# Mutating an antibody against a DUF3297 family protein

The target is a DUF3297 family protein from Comamonadaceae: MNETTPFPPLPDHLSIDQRSPFHVAAVFEHDVGIRLNDKERLDVAEYCISEGWVKVPAGKTLDRKGNPLLIKLKGKVEAFYL

The starting binder is an antibody Fv, with heavy and light variable domains: VH: EVQLLESGGGLVQPGGSLRLSCAASGFSVISFSMAWVRQAPGKGLEWVSLLRGKTGETYYADSVKGRFTISRDNSKNTLFLQMNRLRVEDTAVYFCVRRSNKFSGSFGLWGRGTLVTVSS VL: DIQMTQSPSTLSASVGDRVTMTCRASQTIELLLAWYQQKPGKAPKLLIYQTSMLQSGIPSRFSGSGSGTEFTLTISSLQPDDVATYYCQQYYDGYTFGLGTKVEIK

Co-folded model of the target and the binder:
């Protein structure tokens, strides 16, 4: 029964990148929301609550493989299950 | 295997009601935001409603607000759309969708759709 | 509501051609744009999210670019399997789809 799957505690530091040491697969069995400075963001690739930052695509800047480079945005970070 | 399967479409007269179902397998409907997106014959896509997984908050497009109700039955792992006071312009294929699990608002998993026809 | 305008409405090209289609938002949506492929009688399939992030399992000949109000989807070398209608979708404020670009082979 899928409805018995627990909601694990959201970590202080989380990345969507499966190769990152901050990737927690169990968290991504759920829908997670992120606020930066009380505004929900839909473009977050990585967050750290205690250090107060999120990483988001840089917009215009791409790496050598054509993927968006990530930039840090500082502020109050909250994570929550949706 | 992760799947969504819609049912409950059919022919209904204007002013009538219909309930659509979406059976989910391979994941829990309380773990993700679920939505309905519709497509009128030969037309583009229109978002209809969204239900958040844990919080249970509901959101509706203005075109259906007050007439449609999104809900779920967690024990059956099934999403519903109750459609009341149907109009001819509600005629569409209705897709059940799951919002992506990568902090994104995009729709990464789609069912095959169920046709609703509203006609005299 | 944020309006999404796609052009052209229909696009005909030969196998192997580089194909580009555009999507314009009525106001900035930053990078919060997705592209979908839909074949007749089938559900849409997510191709690209956040303007340029390729969804898992999608061929690398698909790419997306843009920001703010102007966005493009590019197919570097058109294949017969790519005959479909392509929709853009913003998710900056609510969810709004474009009307689609139908891609055909000459």
């Amino acid at each position: 029964m899928n409805e018995t799957t627990p909601f694990p505690p959201l970590p202080d530091h989380l990345s969507i990148d499966q190769r990152s040491p901050f990737h927690v697969a169990a968290v991504f069995e759920h829908d997670v929301g992120i606020r930066l400075n009380d505004k929900e963001r839909l473009d977050v690739a990585e967050y750290c609550i205690s250090e107060g930052w999120v990483k988001v695509p840089a917009g215009k800047t791409l790496d050598r493989k054509g993927n968006p480079l990530l930039i840090k945005l500082k502020g109050k970070v909250e994570a929550f299950y949706l | 295997e992760v799947q969504l399967l819609e049912s409950g479409g059919g022919l209904v007269q204007p002013g009538g009601s219909l309930r659509l179902s979406c059976a989910a397998s391979g994941f829990s409907v309380i773990s993700f935001s679920m939505a309905w997106v519709r497509q009128a014959p030969g037309k583009g896509l229109e978002w209809v409603s969204l239900l958040r997984g844990k919080t249970g908050e509901t959101y509706y497009a203005d075109s259906v607000k007050g007439r449609f109700t999104i809900s779920r039955d967690n024990s059956k792992n099934t999403l519903f759309l109750q459609m009341n006071r149907l109009r001819v312009e509600d005629t569409a294929v209705y897709f059940c969708v799951r919002r992506s699990n990568k902090f994104s608002g995009s729709f990464g998993l789609w069912g095959r759709g169920t046709l609703v026809t509203v006609s005299s | 509501d944020i309006q999404m305008t796609q052009s052209p409405s229909t696009l005909s090209a030969s196998v192997g051609d580089r194909v580009t289609m555009t999507c314009r938002a009525s106001q900035t949506i930053e990078l919060l744009l997705a592209w979908y492929q839909q074949k007749p009688g089938k559900a849409p399939k997510l191709l690209i999210y956040q303007t340029s992030m390729l969804q898992s399992g999608i061929p690398s000949r698909f790419s997306g670019s843009g920001s703010g109000t102007e966005f493009t989807l590019t197919i570097s070398s058109l294949q017969p399997d790519d005959v479909a209608t392509y929709y853009c979708q913003q998710y900056y404020d609510g969810y709004t789809f474009g009307l689609g670009t139908k891609v055909e082979i000459k």

The site spans the target's strand residues Val32, Ile34 and Tyr47, the helical Phe28, and loops bearing Asp31, Leu42, Asp43 and the terminal Leu82. Numbering runs sequentially along each chain, without an antibody numbering scheme.

All structures and changes in binding here come from computation, not experiment. Each trial is compared with the reference, the best design up to that point.

## Heavy Gly53Ile

What happens when heavy Gly53, in CDR-H2, becomes isoleucine?

The mutation is predicted to impair binding. The glycine's backbone hydrogen-bonds to that of target Leu82, whereas the mutant cannot be placed reliably on the target. A branched side chain may crowd this close approach or restrict the loop's shape.

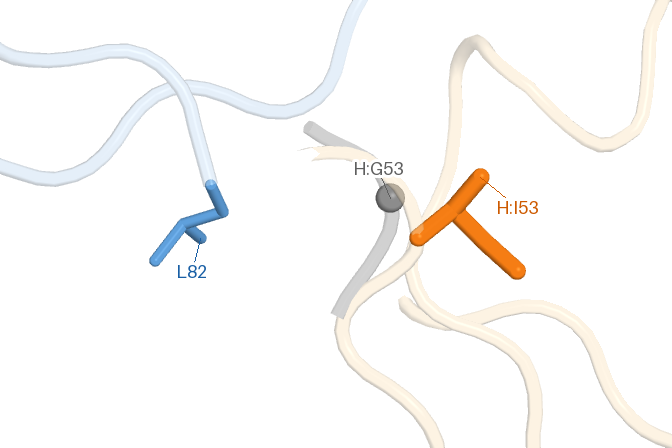
Heavy Gly53Ile near target Leu82, with the old side chain gray, the new one orange and target residues blue. These views use one predicted model apiece and draw its polar contacts as dashes; a bond that most other predictions lack is treated as absent in the text.

## Heavy Arg52Pro

How does proline fare in place of heavy Arg52?

It is expected to hurt. The arginine forms a salt bridge with target Glu40 and rests against Leu82. Proline removes the charge and constrains the backbone, though the resulting complex is too uncertain to show which matters.

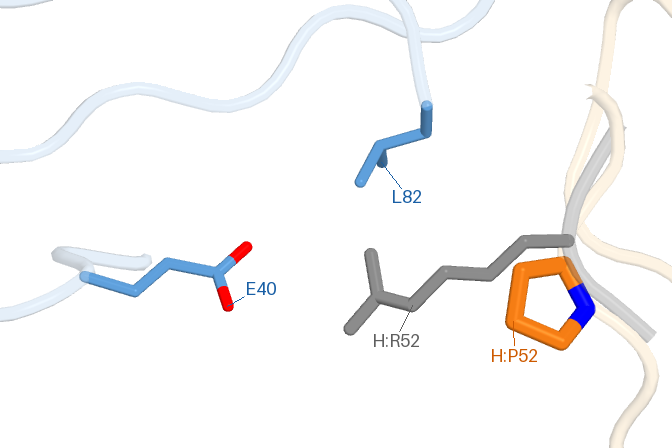
Heavy Arg52Pro with target Glu40 and Leu82.

## Heavy Lys54Met

What does methionine do at heavy position 54?

Lys54Met is predicted to be damaging. The lysine lies against target Phe7 and Tyr81 and shares a backbone hydrogen bond with Leu82. Methionine is similarly long but yields no dependable binding geometry, hinting that the positive charge counts beside these aromatic rings.

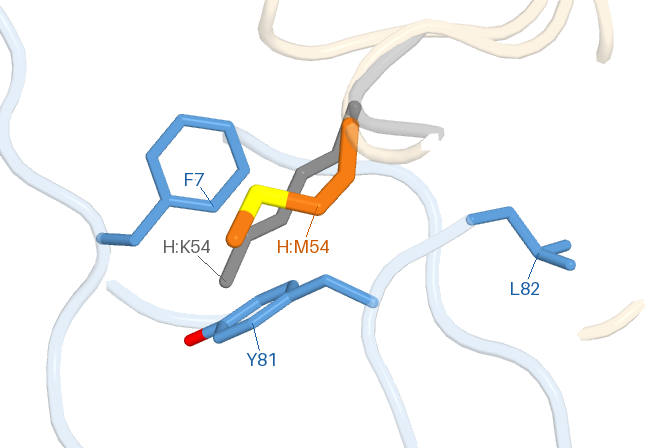
Heavy Lys54Met with target Phe7, Tyr81 and Leu82.

## Heavy Ser28Asn

What follows from asparagine at heavy position 28, in CDR-H1?

The mutation is predicted to be tolerated, leaving the reference unchanged. Serine has no lasting contact, while asparagine touches target Thr4 and hydrogen-bonds to Thr5. Light Gln50 also gains a bond to the backbone of target Asp43. The threonines lie near a possibly mobile chain end, where contacts may be worth little.

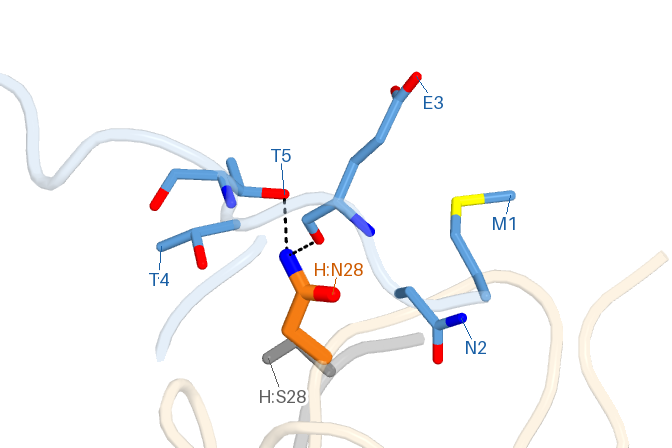
Heavy Ser28Asn beside target Met1 through Thr5.

## Heavy Arg52Thr

And if heavy Arg52 becomes threonine?

This is predicted to impair binding. Arginine's contacts with target Glu40 and Leu82 give way to an unresolved complex. Since threonine and proline both fare poorly, the position probably needs arginine's reach, its charge or both.

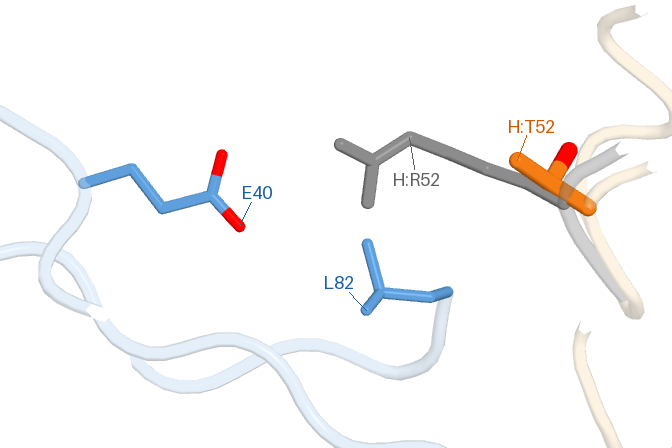
Heavy Arg52Thr with target Glu40 and Leu82.

## Heavy Phe32Ile

What comes of exchanging heavy Phe32, in CDR-H1, for isoleucine?

The exchange is predicted to improve binding and joins the reference. Phenylalanine touches target Glu29, His30 and Asp31, while isoleucine keeps only His30 and Asp31. Heavy Ser31 trades its earlier His30 contacts for a backbone hydrogen bond, and light Ser52 meets target Pro68.

A smaller side chain may seat the loop better against this polar stretch. The gain comes even though heavy Arg52 loses its salt bridge to target Glu40, so that bridge alone is unlikely to explain arginine's value.

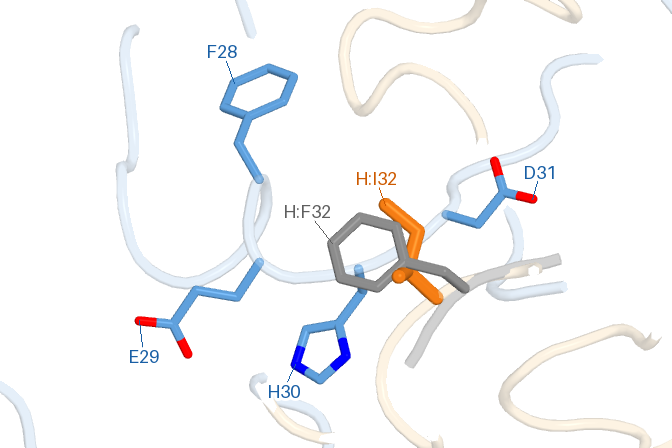
Heavy Phe32Ile with target Phe28, Glu29, His30 and Asp31.

## Heavy Phe103Trp

How does tryptophan compare with heavy Phe103, in CDR-H3?

It is predicted to be tolerated, and phenylalanine stays. Both rings sit among target Leu14, Ile16, Phe28, Val32, Ile34, Val44, Ala45 and Tyr47. This hydrophobic pocket accepts the larger ring but offers it no new partner, and some contacts elsewhere lapse, including that of heavy Asn101 with target Phe28.

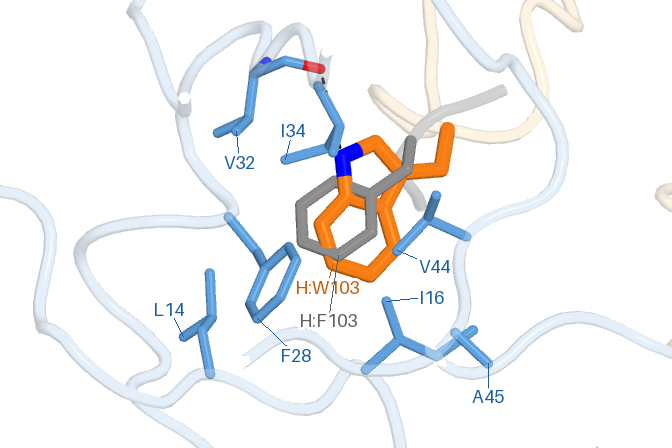
Heavy Phe103Trp among target Leu14, Ile16, Phe28, Val32, Ile34, Val44 and Ala45.

## Light Leu31Ile

What is the effect of isoleucine at light position 31, in CDR-L1?

It is expected to make little difference and is not kept. Leucine only grazes target Asp43, Pro57 and Gly59, while isoleucine sits more firmly against Asp43 and Pro57. However, light Glu30 loses its salt bridge with target Lys39 and approaches the like-charged Asp43, which may cancel any benefit.

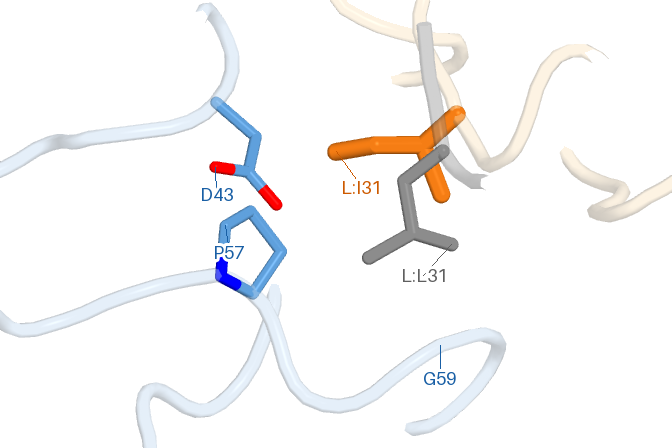
Light Leu31Ile with target Asp43, Pro57 and Gly59.

## Light Ser52Tyr

What happens with tyrosine in place of light Ser52, in CDR-L2?

The mutation is predicted to be neutral, so serine remains. Both residues hydrogen-bond to the backbone of target Gly59 and touch Pro68, and the ring also reaches Leu62. Losses elsewhere, including the bond from light Gln50 to the backbone of target Leu42, may offset that addition.

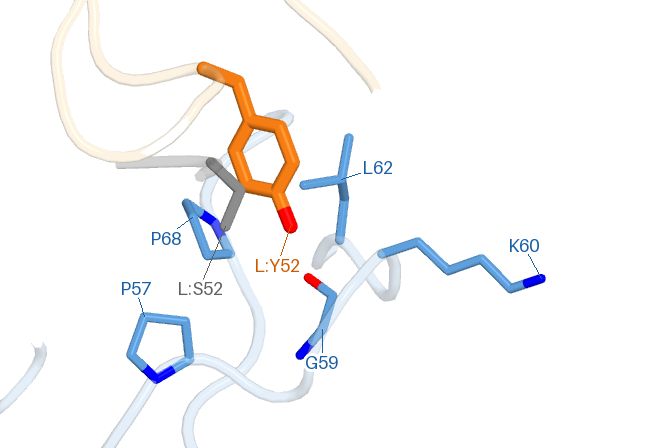
Light Ser52Tyr with target Pro57, Gly59, Lys60, Leu62 and Pro68.

## Light Tyr91Trp

Where does changing light Tyr91, in CDR-L3, to tryptophan lead?

Predicted binding stays about level, and the reference stands. Tyrosine rests on target Leu42, which tryptophan only brushes. Light Leu31 gains contact with target Pro57, but heavy Phe103 loses touch with target Ile34 and Tyr47, so the extra bulk seems merely to rearrange the interface.

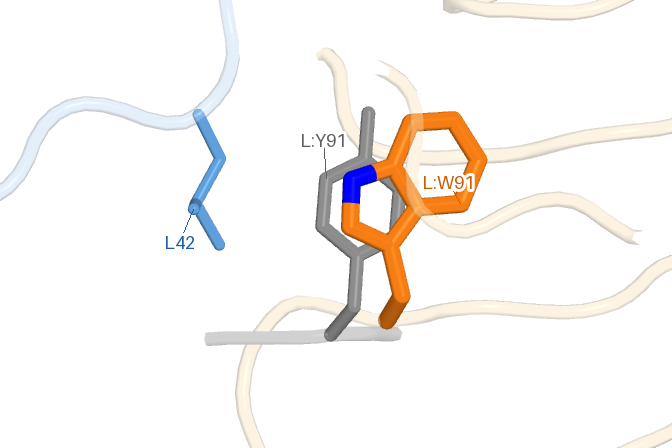
Light Tyr91Trp beside target Leu42.

## Light Leu32Ala

How does the design respond when light Leu32, in CDR-L1, becomes alanine?

The mutation is predicted to be advantageous and is carried forward. Leucine presses against target Leu42 and Asp43, whereas alanine just skims Leu42. Neighbouring light Leu31 now settles against target Asp43 and Pro57. Removing bulk plausibly lets the loop fit more closely, even though light Glu30 comes near the like-charged Asp43.

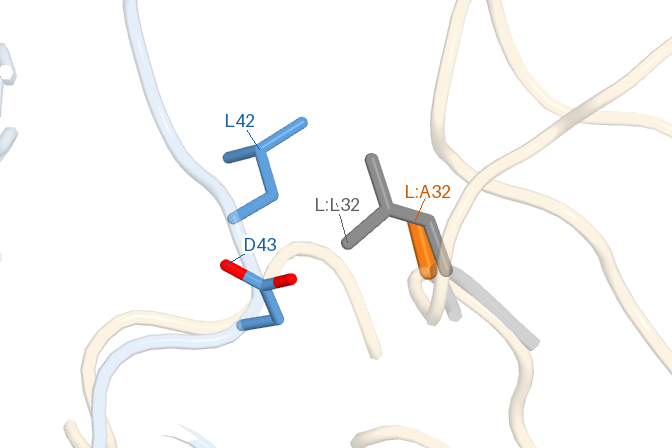
Light Leu32Ala with target Leu42 and Asp43.

## Light Leu31Arg

What does arginine bring to light position 31?

It is predicted to be tolerated without a gain, so leucine stays. Arginine keeps leucine's contacts with target Asp43, Val56 and Pro57, adding a salt bridge to Asp43 and a hydrogen bond to the Pro57 backbone. Light Glu30 also pairs with target Arg41. Yet the new arginine lies near Arg41 too, and repulsion, along with the cost of shedding water, may consume the benefit.

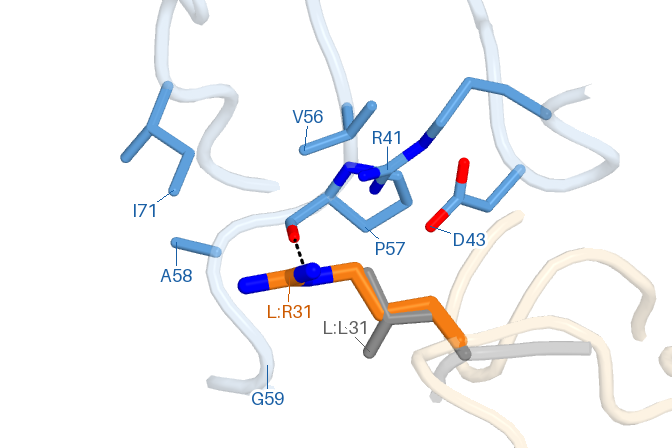
Light Leu31Arg with target Arg41, Asp43, Val56, Pro57, Ala58, Gly59 and Ile71.

## Light Met53Leu

What results from replacing light Met53, in CDR-L2, with leucine?

Leucine is expected to help, and it enters the reference. Both side chains lie against target Pro57 and Pro68, so the direct contacts do not explain the gain. Elsewhere, light Glu30 pairs with target Arg41, light Leu31 makes a backbone hydrogen bond to Asp43, and light Tyr92 meets Lys39. The less flexible leucine may steady the light chain on the target.

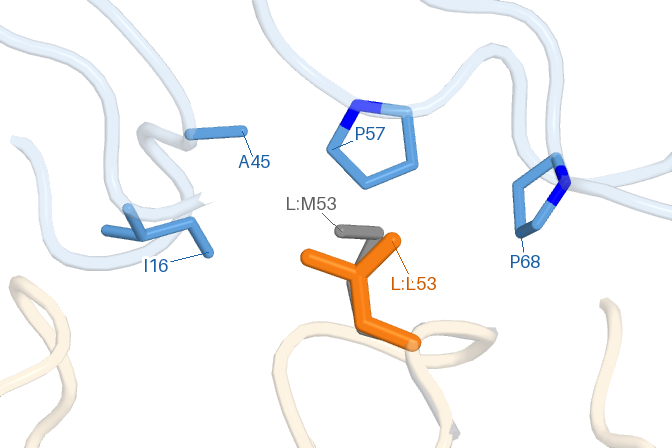
Light Met53Leu with target Ile16, Ala45, Pro57 and Pro68.

## Heavy Ser104Arg

How does arginine fare at heavy position 104, in CDR-H3?

It is predicted to be severely damaging. Serine makes only glancing contact with target Leu42, while arginine reaches Glu40, Leu42 and Leu82 and forms a salt bridge with Glu40. Meanwhile heavy Ile32 loses target Asp31, heavy Lys102 loses Ile16, and light Glu30 loses its bridge to Lys39. The long side chain probably shifts the antibody out of a better fit.

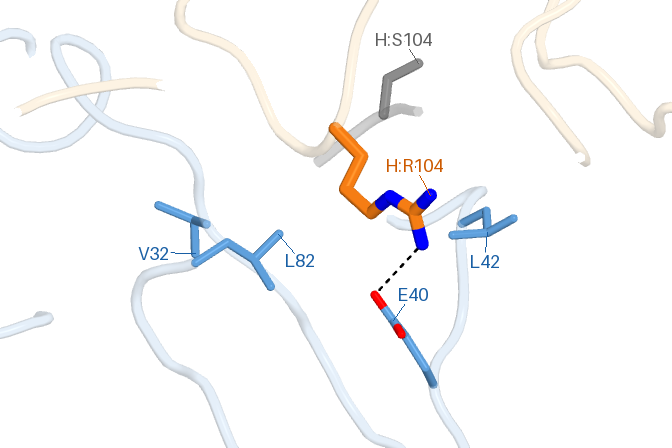
Heavy Ser104Arg with target Val32, Glu40, Leu42 and Leu82.

## Light Ala32Leu

What if light Ala32 returns to leucine in the current reference?

The reversal is predicted to impair binding greatly. Alanine now rests on target Leu42, and leucine adds contact with Asp43. But light Leu31 loses its backbone hydrogen bond to Asp43, and heavy Lys102 and Phe103 lose target Ile16 and Ala45, respectively. This supports the inference that bulk here holds neighbouring residues away.

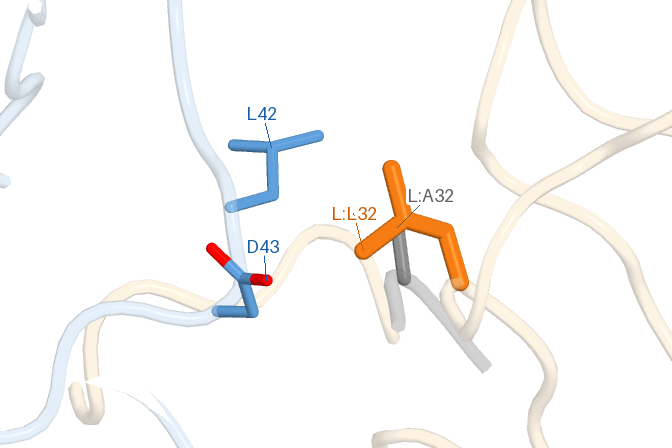
Light Ala32Leu with target Leu42 and Asp43.

## Heavy Thr55Ser

What changes when heavy Thr55, in CDR-H2, becomes serine?

The mutation is predicted to be tolerated and is not adopted. Threonine makes marginal contact with target Leu82, while serine forms a backbone-to-backbone hydrogen bond with it. That bond comes and goes across trials with little apparent consequence.

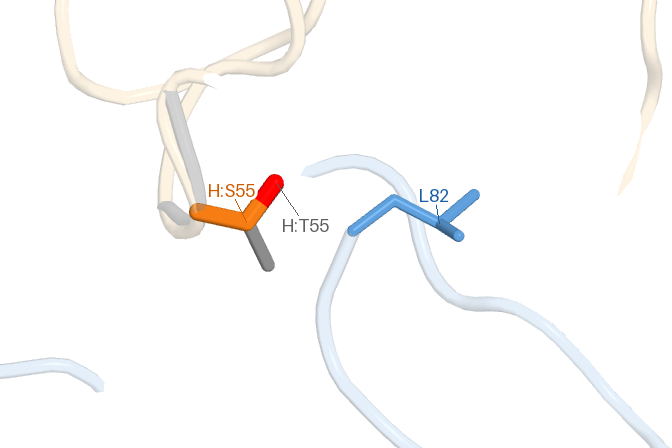
Heavy Thr55Ser beside target Leu82.

## The resulting design

Which design comes out best?

It combines heavy Phe32Ile, light Leu32Ala and light Met53Leu. It is predicted to bind far better than the start, with a confidently modelled interface.

Its sequences are: VH: EVQLLESGGGLVQPGGSLRLSCAASGFSVISISMAWVRQAPGKGLEWVSLLRGKTGETYYADSVKGRFTISRDNSKNTLFLQMNRLRVEDTAVYFCVRRSNKFSGSFGLWGRGTLVTVSS VL: DIQMTQSPSTLSASVGDRVTMTCRASQTIELALAWYQQKPGKAPKLLIYQTSLLQSGIPSRFSGSGSGTEFTLTISSLQPDDVATYYCQQYYDGYTFGLGTKVEIK

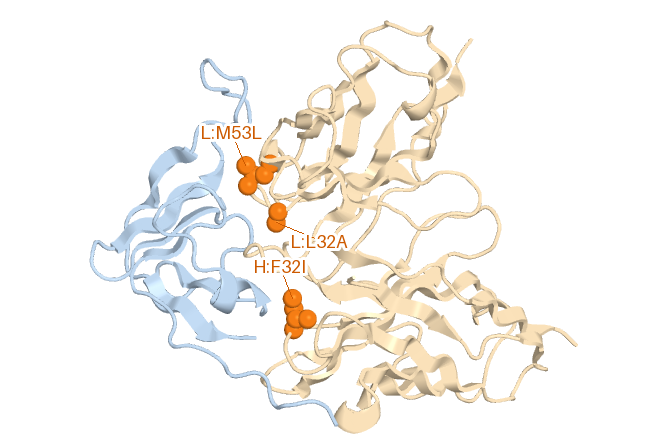
The whole final complex, with the target pale blue, the binder pale orange and side chains that differ from the start as orange spheres.

## What the target wants

What do the predictions favor?

They favor an aromatic residue at heavy 103, filling the hydrophobic pocket around target Phe28, Val32 and Tyr47. Heavy Ser33 and Arg99 supply hydrogen bonds and a salt bridge to target Asp31, though neither is varied here. Near target Leu82, the preference is for heavy Arg52, Gly53 and Lys54, since every replacement tried is predicted to hurt.

Fit appears to matter more than added contact. The predictions favor isoleucine over phenylalanine at heavy 32, a small alanine at light 32 beside target Leu42, and leucine at light 53 against target Pro57 and Pro68. Light 31 accepts leucine, isoleucine or arginine, and larger rings at heavy 103, light 52 and light 91 bring no clear gain. Above all, the predictions argue against leucine at light 32 and arginine at heavy 104, where new contacts come at the expense of the surrounding interface.